The target is a bacterial 3-isopropylmalate dehydratase.

Target sequence: MRDIAVDAVFVGSCTNGRIEDLRVVADILRGRKVAEGVQMLVVPGSMRVRAQAESEGLGQIFTAAGAQWRQAGCSMCLGMNPDQLSPGQRCASTSNRNFEGRQGKGGRTHLVSPAVAAATAVRGKLSSPADLNS

Starting nanobody, numbered sequentially like the target: AVQLQASGGGFVQPGGSLRLSCAASGFHMMMGANGWFRQAPGKEREFVSYIFIDTHRQYYEDSVKGRFTISRDNSKNTVYLQMNSLRAEDTATYYCAAYDSLSPRSPTDQYWGQGTQVTVSS

This is the structural model for those sequences.
Amino acid sequence: MRDIAVDAVFVGSCTNGRIEDLRVVADILRGRKVAEGVQMLVVPGSMRVRAQAESEGLGQIFTAAGAQWRQAGCSMCLGMNPDQLSPGQRCASTSNRNFEGRQGKGGRTHLVSPAVAAATAVRGKLSSPADLNS
Amino acid sequence: AVQLQASGGGFVQPGGSLRLSCAASGFHMMMGANGWFRQAPGKEREFVSYIFIDTHRQYYEDSVKGRFTISRDNSKNTVYLQMNSLRAEDTATYYCAAYDSLSPRSPTDQYWGQGTQVTVSS
């Protein structure tokens, strides 16, 4: 059995932070906390998506869980660019760029679905939503 | 060994359609994704679309959104790319790829199939 701890979780991007993704993440985070030592960023894909997420109360769910609820757009701080991770750090990200391996240097990023990203943030290691109910 | 067999490429006029298929063998994945990428001559390989195996959540590059549809048949371990309203700029070699989310290795450990040529010209 392999326990793969992560230091960061990233949900979103300018092309991939859709309202459907944010709803899935919020449903999993509701009533839970991001694990100690894990930095979670949630980035809506557009200003329209952000406004809709706010109208649905999703932003409050993210911040109550301890995630960073960001403005729309691409963020280069964490999770979107493996080169910004310290050596040895791991990220679970919904970003499609890591799938291609084009960022090749820096920390390690695991491409995961939004549901897996949220569960991983709660447990501090790569996890599925089913792992939260055990 | 993981093998990815892509097929379905060909020649088509602008506005036409093609359906690409990618069958996988030797591939066992609990959490992961399948994707399509393309590379035109003299250009870098670019992302087209991917689909998560567990949820079937799909993602598309903006230039193909609304025209291309990715899907997966888990029983056949096969991913598809339906390409409609094709344009000359869609001309490229199309590659299918697989990624295991539980791999401890870097993103460069993605599995790639051989390419299939798509040519859109009048």
């Amino acid at each position: 059995m392999r326990d793969i701890a992560v230091d960061a979780v990233f949900v979103g991007s300018c092309t991939n932070g859709r309202i459907e993704d944010l709803r899935v993440v919020a449903d999993i985070l509701r009533g839970r906390k991001v694990a100690e030592g894990v930095q979670m960023l949630v980035v809506p894909g557009s200003m329209r998506v952000r406004a809709q997420a706010e109208s649905e109360g999703l932003g409050q769910i993210f911040t109550a869980a301890g995630a960073q609820w960001r403005q729309a757009g691409c963020s280069m701080c964490l999770g979107m660019n493996p080169d910004q991770l310290s050596p040895g750090q791991r990220c679970a990200s919904t970003s499609n760029r890591n799938f291609e391996g084009r960022q090749g240097k820096g920390g390690r990023t695991h491409l995961v679905s939004p549901a897996v990203a949220a569960a991983t943030a709660v447990r501090g290691k790569l996890s599925s939503p089913a792992d939260l109910n055990s | 060994a993981v093998q990815l067999q892509a097929s379905g490429g060909g020649f088509v006029q602008p506005g036409g359609s093609l359906r690409l298929s990618c069958a996988a063998s030797g591939f066992h994945m609990m959490m992961g994704a399948n994707g399509w990428f393309r590379q035109a001559p003299g250009k870098e390989r670019e992302f087209v679309s991917y689909i998560f195996i567990d949820t079937h959540r799909q993602y598309y590059e903006d230039s193909v959104k609304g025209r291309f549809t990715i899907s997966r048949d888990n029983s056949k371990n096969t991913v598809y790319l339906q390409m409609n309203s094709l344009r000359a700029e869609d001309t490229a070699t199309y590659y299918c790829a697989a990624y295991d989310s539980l791999s401890p290795r870097s993103p460069t450990d993605q599995y790639w199939g051989q390419g299939t040529q798509v040519t859109v010209s009048s």

All structures and effects on binding described here are computed, not measured, and reflect how a structure prediction model judges each interface.

## Step 1: N34I/Y50N

The starting nanobody is the first parent. Its Y50, in CDR2, hydrogen-bonds to the backbone of target T94 and rests against target L111, while N34 in CDR1 has no consistent contact. N34I/Y50N ranks far worse and is dropped.

The variant cannot be placed reliably on the target. Asparagine probably lacks the reach and ring surface to do both of tyrosine's jobs, although the change at 34 may contribute.

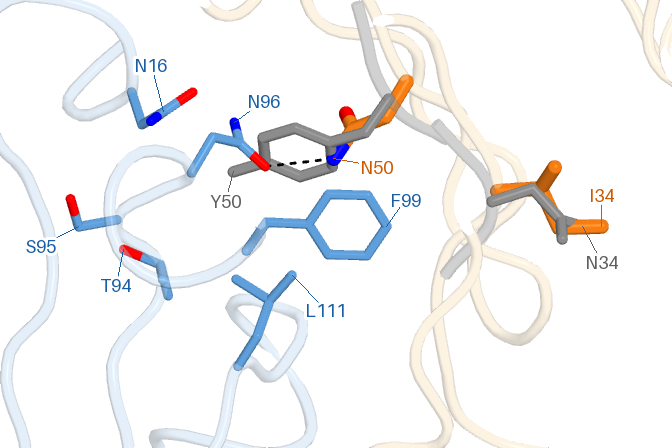
Y50N and N34I near target T94, N96 and L111, with old side chains in gray, new ones in orange and target residues in blue. These views use one predicted model apiece and draw its polar contacts as dashes; only those that persist from model to model count as bonds in the text.

## Step 2: F52K

F52K puts lysine in place of a CDR2 ring that lies across target L111, V112 and S113. The variant is predicted to bind far worse, so the parent stays.

No dependable complex emerges. The likely problem is that a flexible, charged side chain replaces a flat nonpolar face, and charge is costly to bury without a partner.

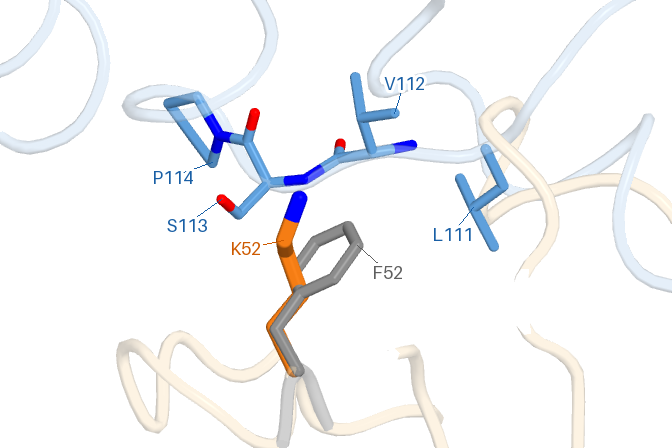
F52K laid onto the parent's pose, beside target L111, V112, S113 and P114.

## Step 3: G35A/T55N

Binder G35 in CDR1 has no regular target partner, and T55 in CDR2 only grazes target S113. With G35A/T55N, the design ranks worse and is set aside.

Its placement is uncertain, and the sparse original contacts do not explain the loss. Either change could be responsible.

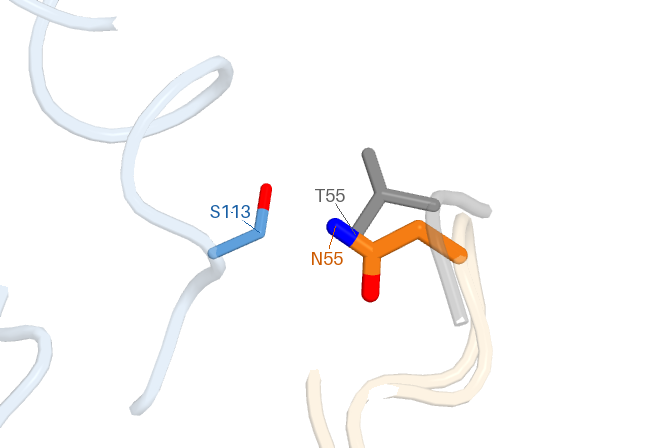
T55N next to target S113.

## Step 4: F52H/S103G

F52H alters the ring covering target L111 to S113, and S103G removes a CDR3 side chain that brushes target R2, I4 and H110. Predicted binding is far worse, and neither change is kept.

The model finds no convincing arrangement. Histidine is aromatic but smaller and more polar than phenylalanine, so a ring alone may not suffice. Glycine could also loosen CDR3, and the two effects cannot be separated.

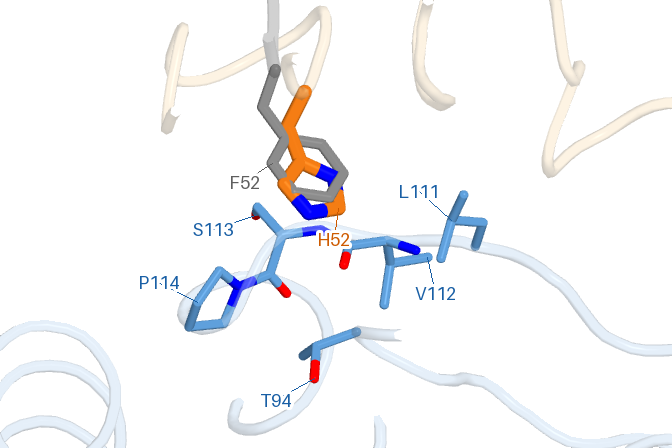
F52H with target T94 and L111 through P114.

## Step 5: S101N

In CDR3, S101 hydrogen-bonds to the backbone of target L111 and sits against target V112. S101N ranks far worse than the parent, which is retained.

There are no trustworthy new contacts to inspect. A hydrogen bond to backbone requires a particular distance and angle, and the longer asparagine probably cannot meet them in the space that serine occupies.

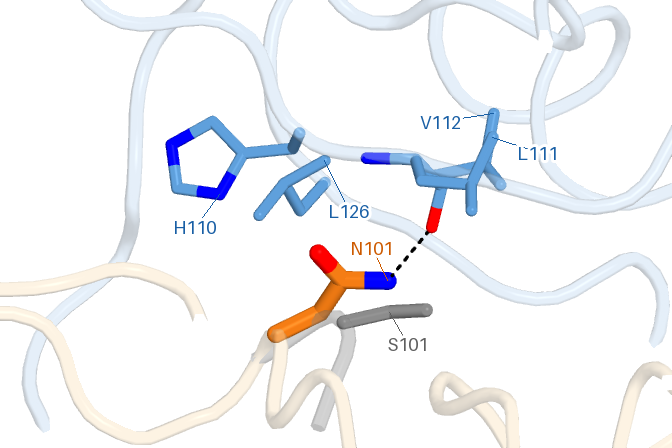
S101N among target H110, L111, V112 and L126.

## Step 6: S101T

S101T adds a methyl group to the same serine, which faces target L111 and V112. This variant is predicted to bind worse and is not kept, though the drop is smaller than with asparagine.

Again the complex is poorly defined. Keeping the hydroxyl may soften the loss, while the added branch may crowd the target backbone. Even a conservative change can matter where two chains come close.

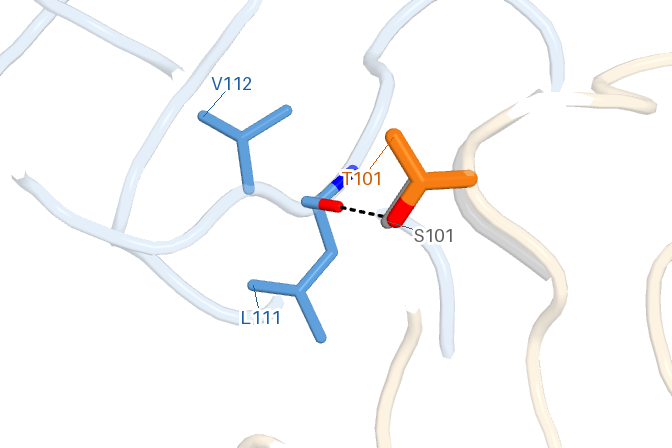
S101T beside target L111 and V112.

## Step 7: M31L/F52K

M31L changes a CDR1 residue touching target V116 and S128, and F52K again replaces the ring over target L111 to S113. The pair ranks far worse and is discarded.

The binder has no settled position. Since F52K causes a large loss by itself, this step says little about leucine at 31.

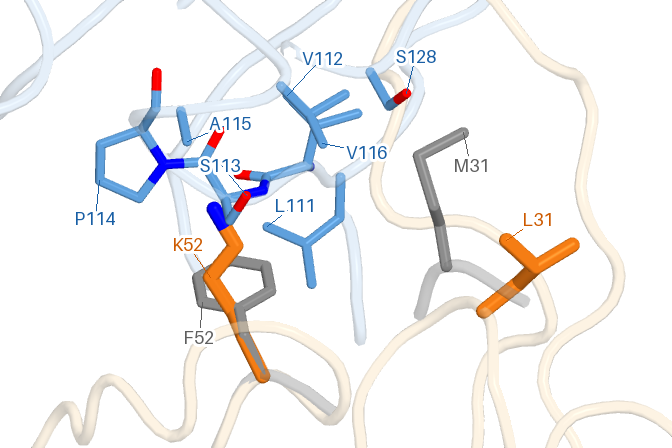
F52K and M31L laid onto the parent's pose, near target L111, S113, V116 and S128.

## Step 8: N34S/S101D

N34S affects a CDR1 residue without lasting target contacts, while S101D replaces the serine bonded to the backbone of target L111. The result is far worse predicted binding, leaving the parent in place.

No reliable pose is found. Aspartate normally cannot donate a hydrogen bond as serine can, and its charge may be unwelcome beside target V112. A contribution from N34S remains possible.

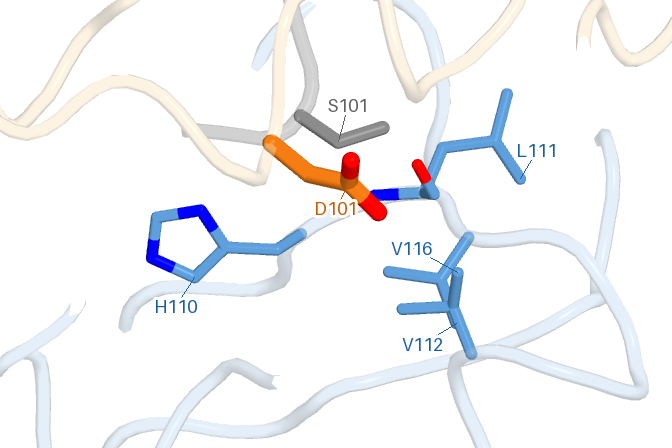
S101D with target H110, L111, V112 and V116.

## Step 9: A33W/S101M

Binder A33 in CDR1 makes marginal contact with target L111, whose backbone bonds to binder S101. A33W/S101M enlarges both side chains. It ranks far worse and goes no further.

The model cannot place it with confidence. Methionine has no hydroxyl, and added bulk at either position could hold the binder away from the target strand.

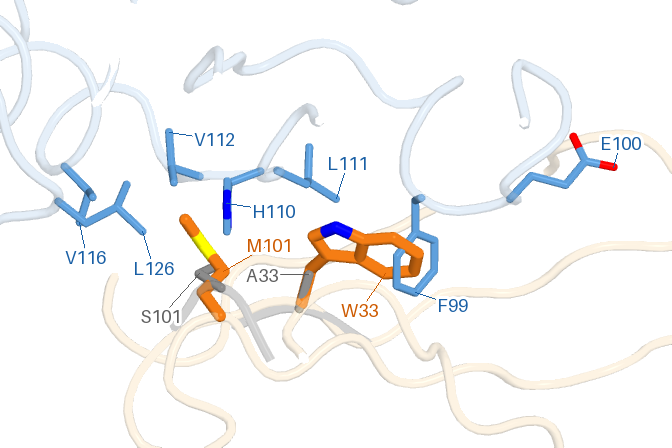
S101M and A33W laid onto the parent's pose, around target F99, L111, V112 and V116.

## Step 10: L102W/P104D

L102W/P104D changes two CDR3 residues, a leucine resting on target L126 and a proline against target R2. The variant is predicted to bind better and becomes the parent.

Binder W102 spreads over target V116, L126 and S127, and its backbone hydrogen-bonds to target R2. Binder D104 forms a salt bridge with target R90. Elsewhere, binder Y50 gains a bond to the backbone of target N96, while binder M31 loses target V116 and S128. The broad indole plausibly covers this largely nonpolar patch better than leucine, but the step isolates neither change.

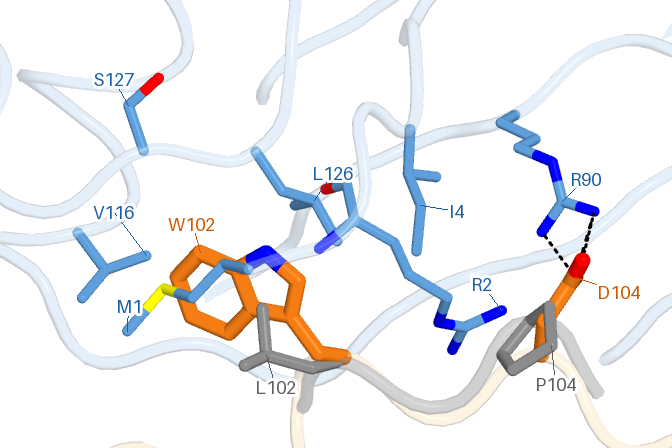
L102W and P104D with target R2, R90, V116, L126 and S127.

## Step 11: S101I

In the new parent, S101 still bonds to the backbone of target L111, and its own backbone bonds to target H110. S101I ranks far worse, so serine stays.

The bound arrangement is unresolved. Isoleucine branches like threonine but is larger and has no hydroxyl. Taken together, the variants suggest that this position needs both small size and a hydroxyl.

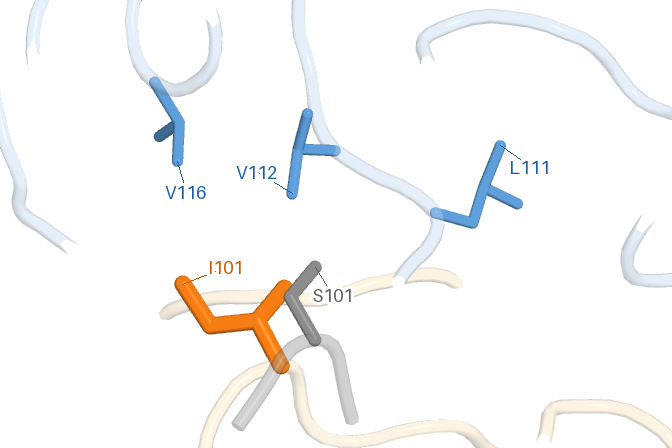
S101I near target L111, V112 and V116.

## Step 12: F52E/D104W

F52E puts an acid where the binder's ring spans target L111 to P114, and D104W replaces the aspartate paired with target R90. Binding is predicted to be far worse, and both changes are dropped.

No credible pose results. Glutamate may fare poorly at 52 for the same reason as lysine, placing charge where nonpolar packing is favored. The cost of tryptophan at 104 cannot be read separately.

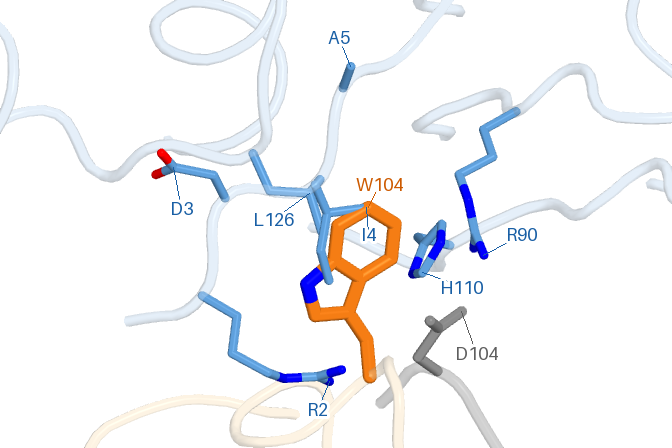
D104W laid onto the parent's pose, near target R2, I4, R90 and H110.

## Step 13: R57A

Binder R57 in CDR2 forms a salt bridge with target D21 and also lies near the positive target R18. R57A trims it to a methyl group. The design ranks better and is carried forward as the parent.

Binder A57 nestles against target P114. Farther away, binder F37 picks up contact with target E100, the backbone of binder S103 bonds to target R108, and binder Q110 bonds to the backbone of target N98. Relief from repulsion may outweigh the lost salt bridge, so a charge is best judged against all its neighbors.

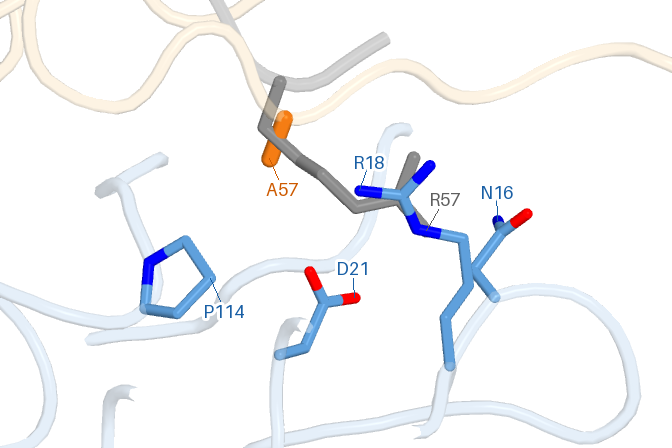
R57A among target N16, R18, D21 and P114.

## Step 14: A33K/Y59G

Binder A33 lightly touches target F99 and L111. In CDR2, Y59 leans on target N16 and hydrogen-bonds to target D21. A33K/Y59G ranks far worse, and the parent is unchanged.

The prediction offers no firm contacts. Lysine would bring bulk and charge toward two hydrophobic residues, while glycine removes a contacting side chain and may make CDR2 more flexible. Either could account for the loss.

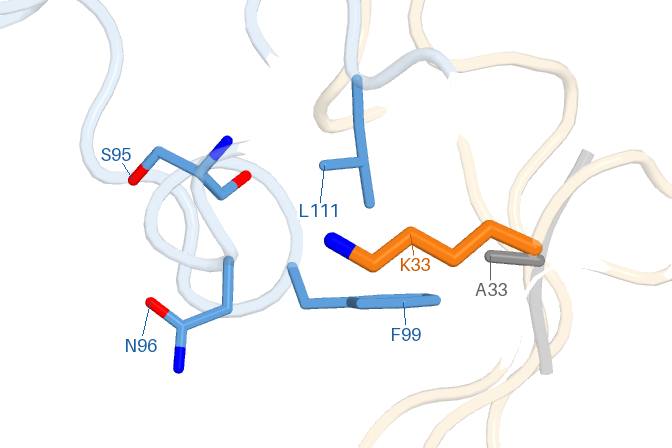
A33K laid onto the parent's pose, beside target S95, N96, F99 and L111.

## Step 15: F52K/Y99S

Binder F52 now contacts target T94 as well as L111 to P114. Binder Y99 in CDR3 touches target N98, F99 and L111 and bonds to the backbone of the last. F52K/Y99S is predicted to bind far worse and is not retained.

With both rings gone, the model settles on no clear complex. F52K was damaging alone in an earlier parent, so the importance of binder Y99 remains open.

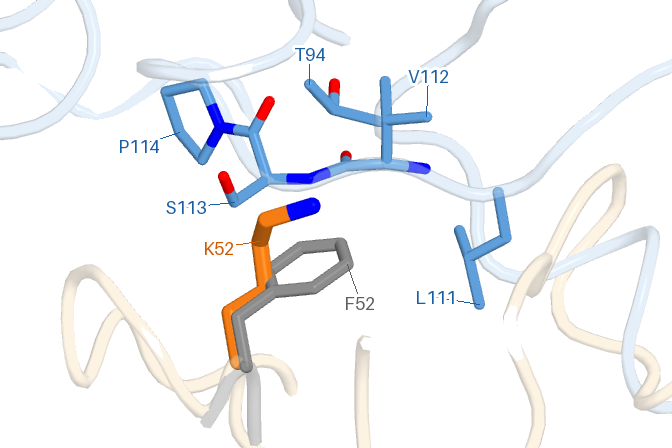
F52K laid onto the parent's pose, with target T94 and L111 through P114.

## Step 16: Y59N/D109W

Y59N shortens the residue contacting target N16 and D21, and D109W replaces a CDR3 aspartate that has a salt bridge to target R108. This combination ranks better, making it the new parent.

Binder N59 stays against target N16 and hydrogen-bonds to target T15 and S95, while binder W109 lies on target F99 and L111. In exchange, binder F37 loses target E100, binder Y99 loses target F99, and binder S103 loses its backbone bond to target R108. A compact amide seems suited to the polar loops, and an indole to the hydrophobic patch, but neither can take sole credit.

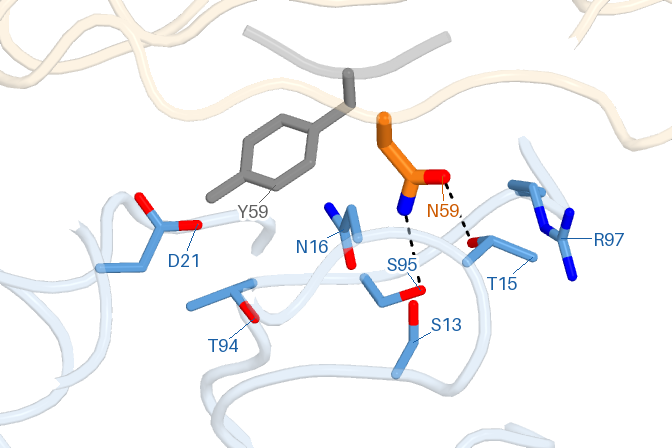
Y59N with target T15, N16, D21 and S95.

## Step 17: T55W

T55W places a large ring at a CDR2 position where threonine rests on target P114. Predicted binding is worse, so threonine is kept.

Binder W55 hydrogen-bonds to target D21 and touches target V24, S113 and P114. New hydrogen bonds also join binder H56 to target R18 and binder W102 to target R2. However, binder A57 loses target P114, binder N59 loses its bond to target T15, and binder W109 loses target L111. The ring may shift the whole binder, buying local contacts at the expense of the overall fit.

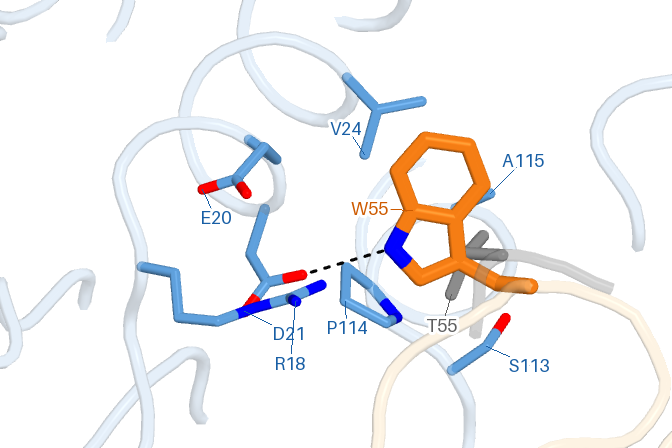
T55W near target R18, D21, V24, S113 and P114.

## Step 18: D104S

Binder D104 now has salt bridges to target R90 and R108, and its backbone also bonds to the latter. D104S removes the charge. The variant ranks about the same, and the parent keeps aspartate.

Binder S104 holds no consistent contact. Binder F47 gains target E100, binder Y99 regains target F99, and binder W109 bonds to the backbone of target F99 but leaves target L111. Binder F37 also loses target F99. These shifts may compensate, or the salt bridges may be worth little because water competes for the charges.

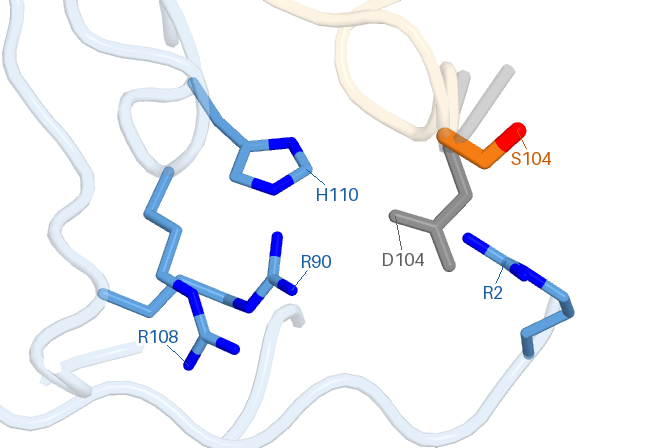
D104S beside target R2, R90, R108 and H110.

## The best design and what the target favors

The best design is the one from step 16, carrying R57A/Y59N/L102W/P104D/D109W. It ranks far better than the start, and its predicted interface is moderately confident.

Final sequence: AVQLQASGGGFVQPGGSLRLSCAASGFHMMMGANGWFRQAPGKEREFVSYIFIDTHAQNYEDSVKGRFTISRDNSKNTVYLQMNSLRAEDTATYYCAAYDSWSDRSPTWQYWGQGTQVTVSS

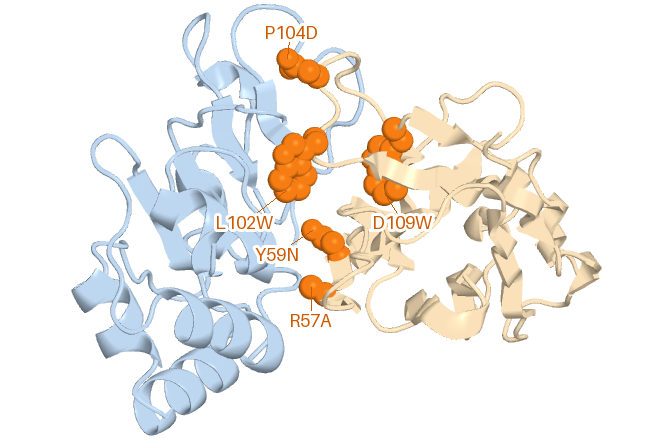
The final complex, with the target in pale blue, the binder in pale orange and side chains that differ from the start as orange spheres.

The predictions favor a binder fitted closely around target L111 and the residues that follow it. Single changes give the clearest support for a nonpolar ring at binder position 52 and a small hydroxyl side chain at 101, where even threonine ranks worse. Binder Y50 and Y99 combine packing with hydrogen bonds to the target backbone, although each is tested only alongside another change.

Around this core, paired changes favor tryptophan at binder 102, over target V116 and L126, and at binder 109, over target F99 and L111. They also favor a short polar amide at binder 59, facing target T15, N16 and S95. At binder 57, near target R18, small neutral alanine is preferred to arginine, while binder 104 accepts aspartate or serine about equally.

The predictions disfavor charge at binder 52, larger side chains at 101 and a bulky ring at 55, with weaker evidence against enlarging 33. On this target, a snug fit appears to count for more than keeping every salt bridge.